# Design review: a minibinder for a Vagococcus carniphilus PBECR4 domain-containing protein

The starting design is a helical, 67-residue minibinder that sits against the PBECR4 domain-containing protein mainly through its second and third helices.

Target: MCNLLDVVNEFDNKYNGKRFVCHTAYTPVSLFTIKFDNKQLPHLLGLHKIYKSNPAVILDEIITGKITNEKVKRHKNYGYIKDRFSCCLFLNQIFDNDDKMLVYISEIDKRNTMKLDIAFYESLSNKKYVLGLRKISEDTYAPTTFYSVKSNRKEFTNSKRVQINKIDLID

Starting binder: MTLATVIRRLRRLGLDNFDEEAAEAAYNNYEEFGLSPEAYIHEFVRESLIDNGYDDDADELFEEIMR

Binder helix 2 lies along target residues H48 to P55. Helix 3 crosses the target's M114 and forms salt bridges with its K49, R84 and R134, while the next loop and helix 4 reach target K150, R153 and R111. All structures and binding effects here are computed, and experiments might disagree. Each mutant is built on and compared with the baseline, the best design so far.

## 1. R9N, I50F, D59E

Binder R9 has no stable target contact, I50 grazes target R153, and D59 pairs with target R111. These changes are predicted to leave the binder holding the target much less tightly. No reliable bound arrangement emerges, so the cause is unclear.

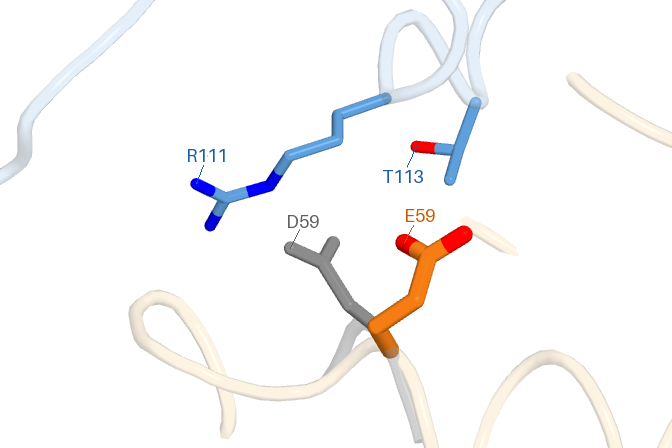
D59E overlaid on the baseline's pose near target R111 and T113, with the old side chain gray, the new one orange and target residues blue. Here and below, any dashes link polar atoms that lie close in one sampled model; the discussion ignores those that don't recur across predictions.

## 2. D19L, A23V, F33I

Binder D19 hydrogen-bonds to target H75, A23 brushes target H48, and F33 nestles among target H43, H48, N54 and P55. Predicted binding under these changes is severely impaired. The binder's placement becomes uncertain. Losing the aromatic ring is a plausible cause, though it is not tested alone.

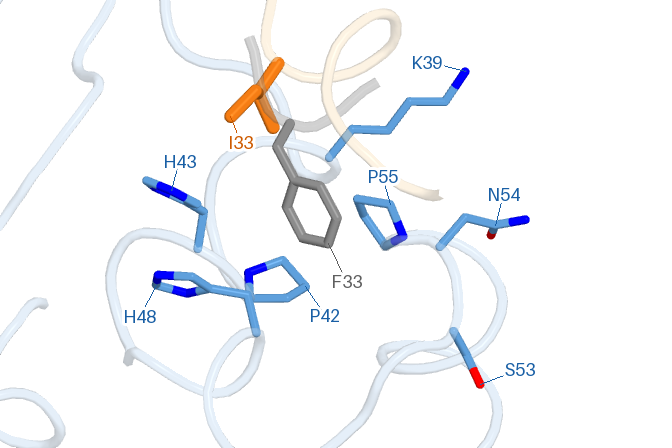
F33I among target H43, H48, N54 and P55.

## 3. F18K, E32N, D51N

Binder F18 skims target K76 and N77, and E32 rests on target N54 and P55. D51 pairs with target K49 and leans on target Y80. This variant is expected to bind far worse. It has no dependable pose, but removing two acids and adding a lysine may suit this positively charged surface poorly.

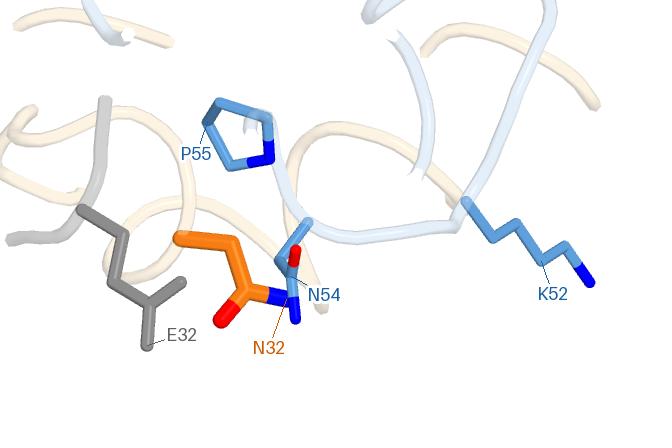
E32N beside target K52, N54 and P55.

## 4. R46H, E47D, D59E

Binder R46 contacts target T113 and M114 and pairs with target E155, but sits near the like charge of target R153. E47 bridges target K49 and R84 and touches M114, while D59 pairs with target R111. For predicted binding, the combination is beneficial, and it becomes the baseline.

H46 retains the T113 and M114 contacts, D47 keeps both salt bridges, and the longer E59 adds target K110 and R153. Less repulsion and a new salt bridge at R153 may outweigh the lost pairings with target E155 and, from binder D51, with target K49. No single change can take the credit.

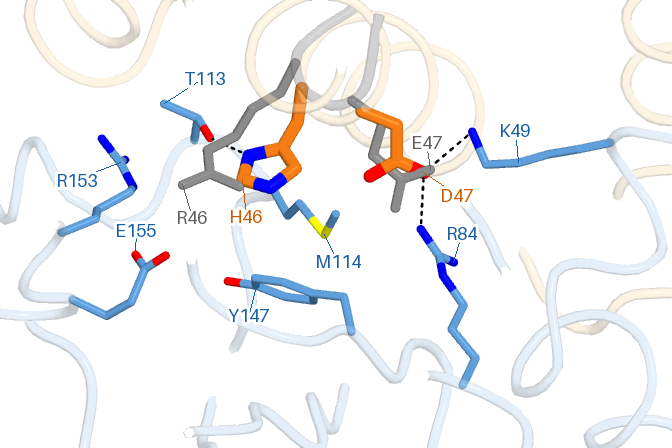
R46H and E47D with target K49, R84, T113, M114, R153 and E155.

## 5. F18T, E59D

Binder F18 lightly touches target K76 and N77. E59 lies against target K110 and bridges target R111 and R153. Following these changes, modelled binding is sharply reduced.

D59 keeps both salt bridges but leaves K110, T18 grazes only K76, and binder F33 loses target I58. These small differences do not readily explain so large a drop.

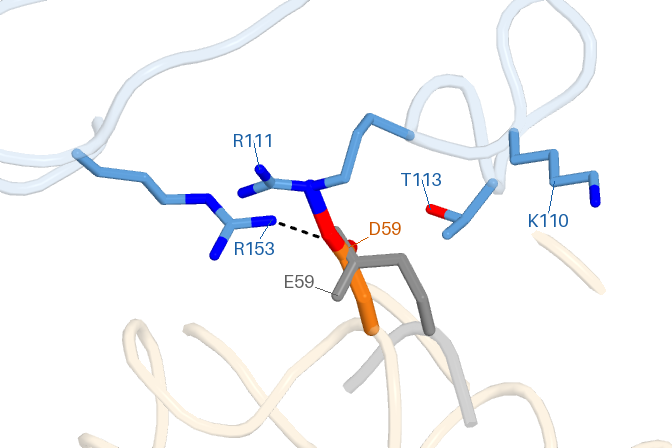
E59D near target K110, R111 and R153.

## 6. E21Q, A39Q, D47N

Binder E21 pairs with target K52, A39 rests against target R134, and D47 bridges target K49 and R84. This set is predicted to leave the binder attached far more weakly. The complex cannot be modelled with confidence. Neutralizing two paired acids could be responsible, as could crowding at position 39.

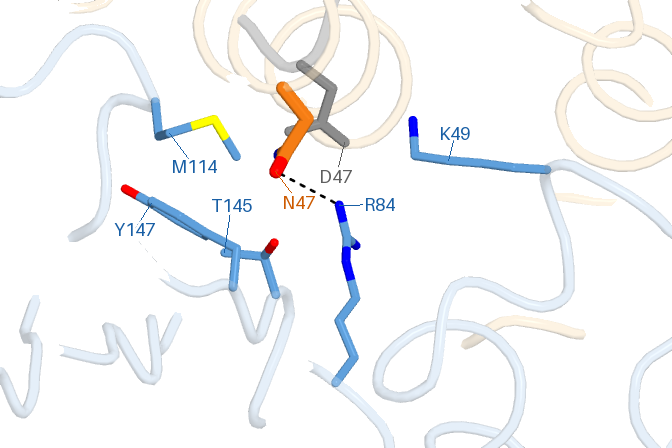
D47N with target K49, R84 and M114.

## 7. A22S, A25T

These binder alanines lie against target I50 and K52, respectively. Computed binding with the two changes is greatly impaired. No trustworthy pose results. One possibility is that the added hydroxyl groups must shed water without finding hydrogen-bond partners.

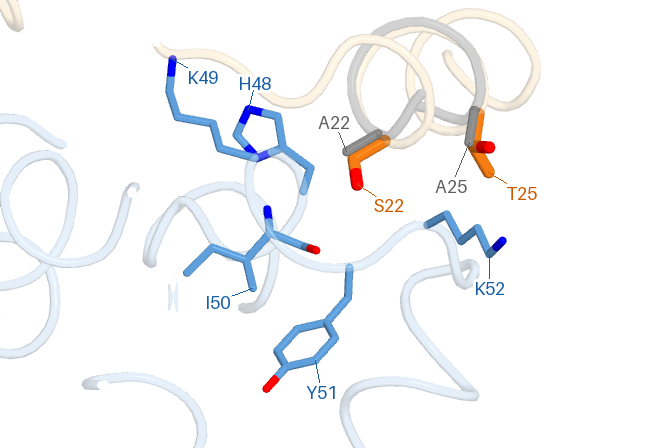
A22S and A25T along target H48 through K52.

## 8. A22L, I50F

Binder A22 touches target I50, while the binder's own I50 makes a backbone hydrogen bond to target K150. This variant is predicted to bind better, and both changes enter the baseline.

L22 spreads across target K49, I50, Y51 and K52, and F50 lies against target R153. Binder N29 also gains target N54, and D51 recovers its salt bridge to target K49. Fuller nonpolar packing and an aromatic ring beside arginine may both contribute.

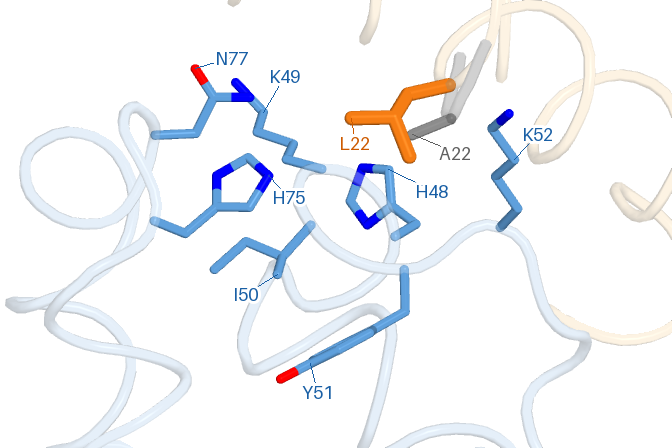
A22L against target K49, I50, Y51 and K52.

## 9. E21Y, F50N

Binder E21 pairs with target K52, and F50 rests on target R153. For modelled binding, these changes are harmful.

Y21 touches and hydrogen-bonds to K52, while N50 hydrogen-bonds to the backbone of target S148. Binder L22 loses target K49, and hydrogen bonds to target T113 and R153 disappear. The new polar contacts apparently cannot make up for these losses, the salt bridge and the ring.

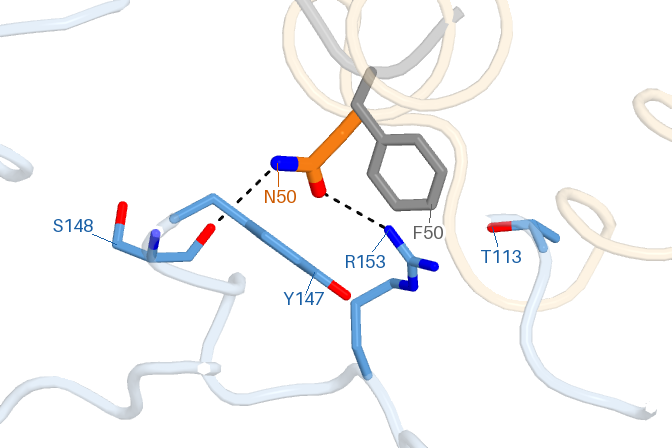
F50N near target Y147, S148 and R153.

## 10. L22F, E32F, E59F

Binder L22 covers target K49 through K52, E32 meets target N54 and P55, and E59 bridges target R111 and R153. With all three turned to phenylalanine, predicted binding is heavily reduced. The binder finds no convincing position. A ring may overfill site 22, and the lost negative charge may add to the cost.

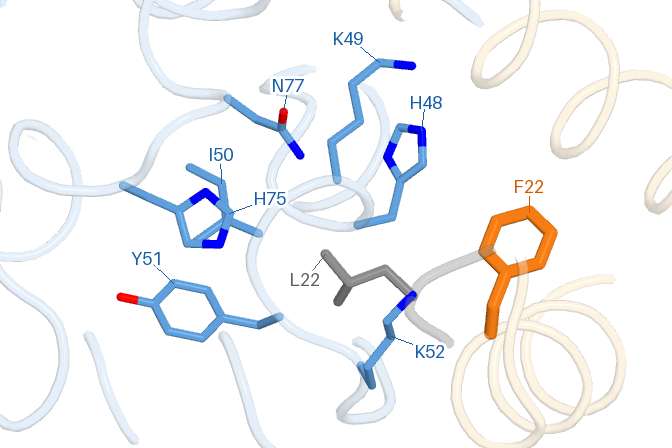
L22F beside target K49, I50, Y51 and K52.

## 11. A26L, E32L, D51L

Binder A26 abuts target H48, E32 touches target N54 and P55, and D51 engages target K49 and Y80. The three leucines are expected to leave the binder gripping much less tightly. With the pose uncertain, crowding at H48 and loss of the D51 salt bridge are only candidate explanations.

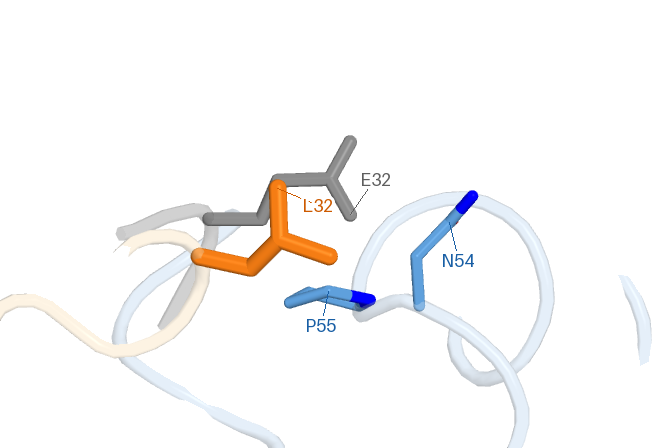
E32L next to target N54 and P55.

## 12. F33H, D47T

Binder F33 sits among target H43, H48 and P55, and D47 pairs with target K49 and R84. Binding under these changes is expected to be badly impaired. No reliable complex emerges. Histidine is more polar than phenylalanine and threonine is uncharged, so either site could suffer.

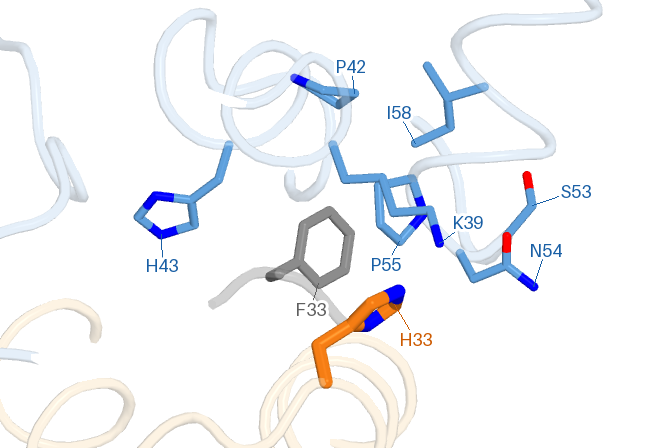
F33H overlaid on the baseline's pose near target P42, H43, P55 and I58.

## 13. E32Y, D51F

Binder E32 lies on target N54 and P55, while D51 pairs with target K49 and touches target Y80. This variant is predicted to bind much worse.

Y32 keeps the same neighbours, and F51 contacts target K49, N77 and Y80, with a backbone hydrogen bond to Y80. Extra packing seems a poor substitute for two negative charges and a salt bridge.

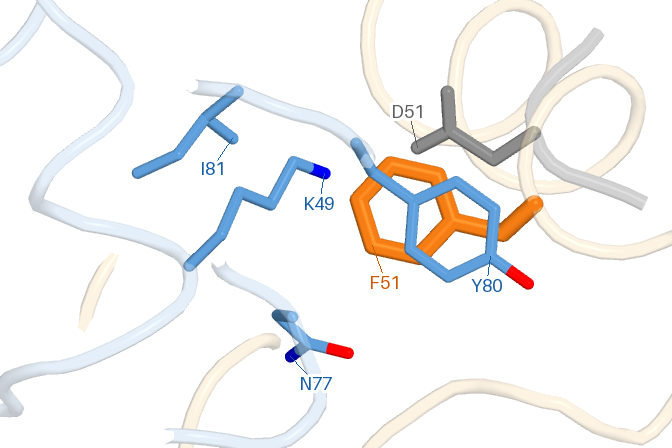
D51F among target K49, N77, Y80 and I81.

## 14. E32S, E43I

Binder E32 touches target N54 and P55. E43 hydrogen-bonds to target H43 and T145, pairs with target R134 and lies against target M114. For computed binding, the pair is very harmful.

S32 retains only P55. I43 fits against target H43, M114, T144 and T145 but makes none of the polar links, and binder H46 loses its hydrogen bond to target T113. The dismantled polar network is the likelier cause, although E32S may contribute.

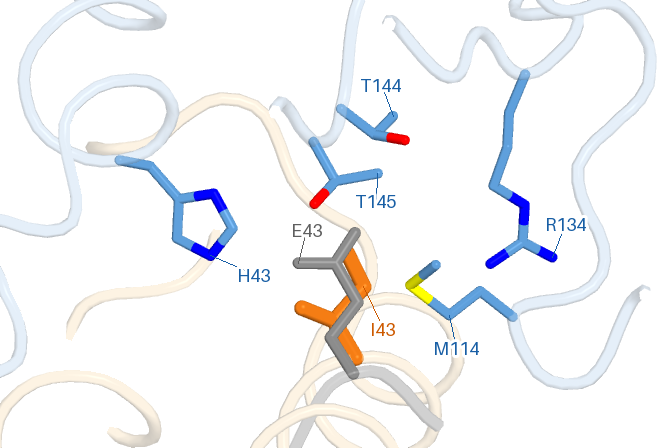
E43I with target H43, M114, R134, T144 and T145.

## 15. D19N, E59S

Binder D19 now only grazes target K76, whereas E59 touches target K110 and bridges target R111 and R153. Following these changes, predicted binding is reduced.

N19 has no lasting contact, S59 merely brushes target R111 and T113, and binder L22 loses target K49. The missing salt bridges plausibly explain the decline. It is milder than in mutant 5, which keeps them, suggesting that F18T matters there.

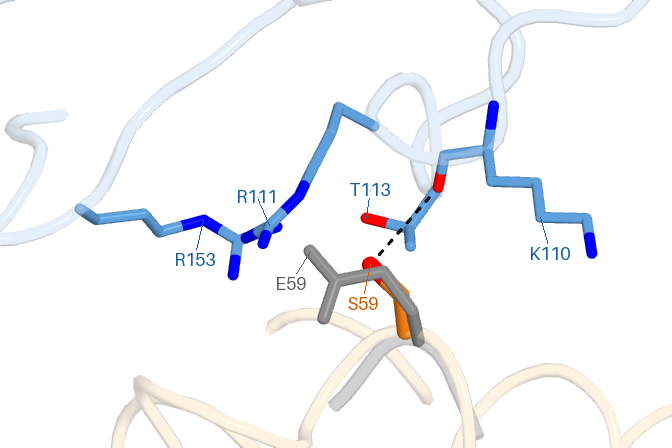
E59S near target K110, R111, T113 and R153.

## 16. E24R, D55E

Binder E24 makes no consistent target contact. D55 pairs with target K150 and forms a backbone hydrogen bond to target R153. These changes are predicted to leave the binder holding the target more tightly, and both are kept.

E55 preserves those interactions and also lies against R153, while binder N17 gains a hydrogen bond to target Y80. Glutamate's extra reach may help. R24 still has no regular partner on the target, but an indirect effect remains possible.

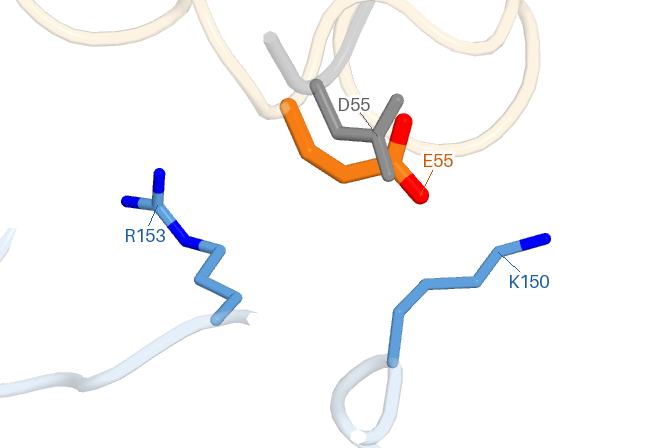
D55E with target K150 and R153.

## What this target wants

The best design is mutant 16, carrying A22L, E24R, R46H, E47D, I50F, D55E and D59E. It is predicted to bind far better than the start, with a confidently modelled interface.

Final binder: MTLATVIRRLRRLGLDNFDEELARAAYNNYEEFGLSPEAYIHEFVHDSLFDNGYEDDAEELFEEIMR

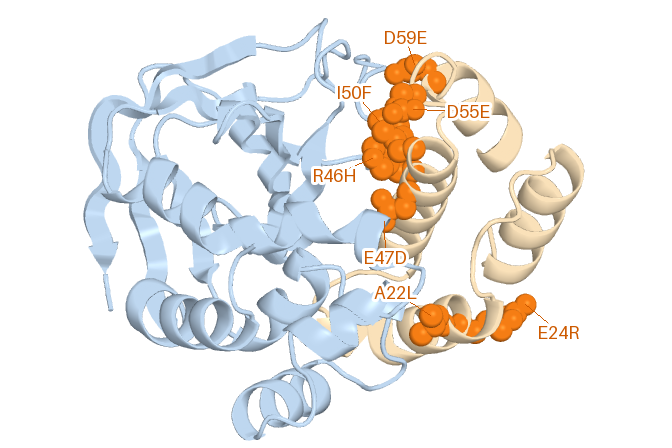
The final complex, with the target pale blue, the binder pale orange and side chains that differ from the start as orange spheres.

The predictions favor acids facing the target's basic residues: binder E21 at K52, D47 at K49 and R84, D51 at K49, E55 at K150, and E59 at R111 and R153. Binder E43 combines a salt bridge to target R134 with a hydrogen bond to target H43.

They also favor well-fitted packing: leucine at binder position 22 along target K49 through K52, phenylalanine at 33 among target H43, H48 and P55, and phenylalanine at 50 against target R153. Histidine at 46 touches target T113 and M114 without arginine's full charge, and alanines remain at 25, 26 and 39.

The predictions argue against trading paired acids for neutral or hydrophobic side chains, or making the packing positions more polar. Every mutant combines changes, so these preferences for individual positions remain inferences.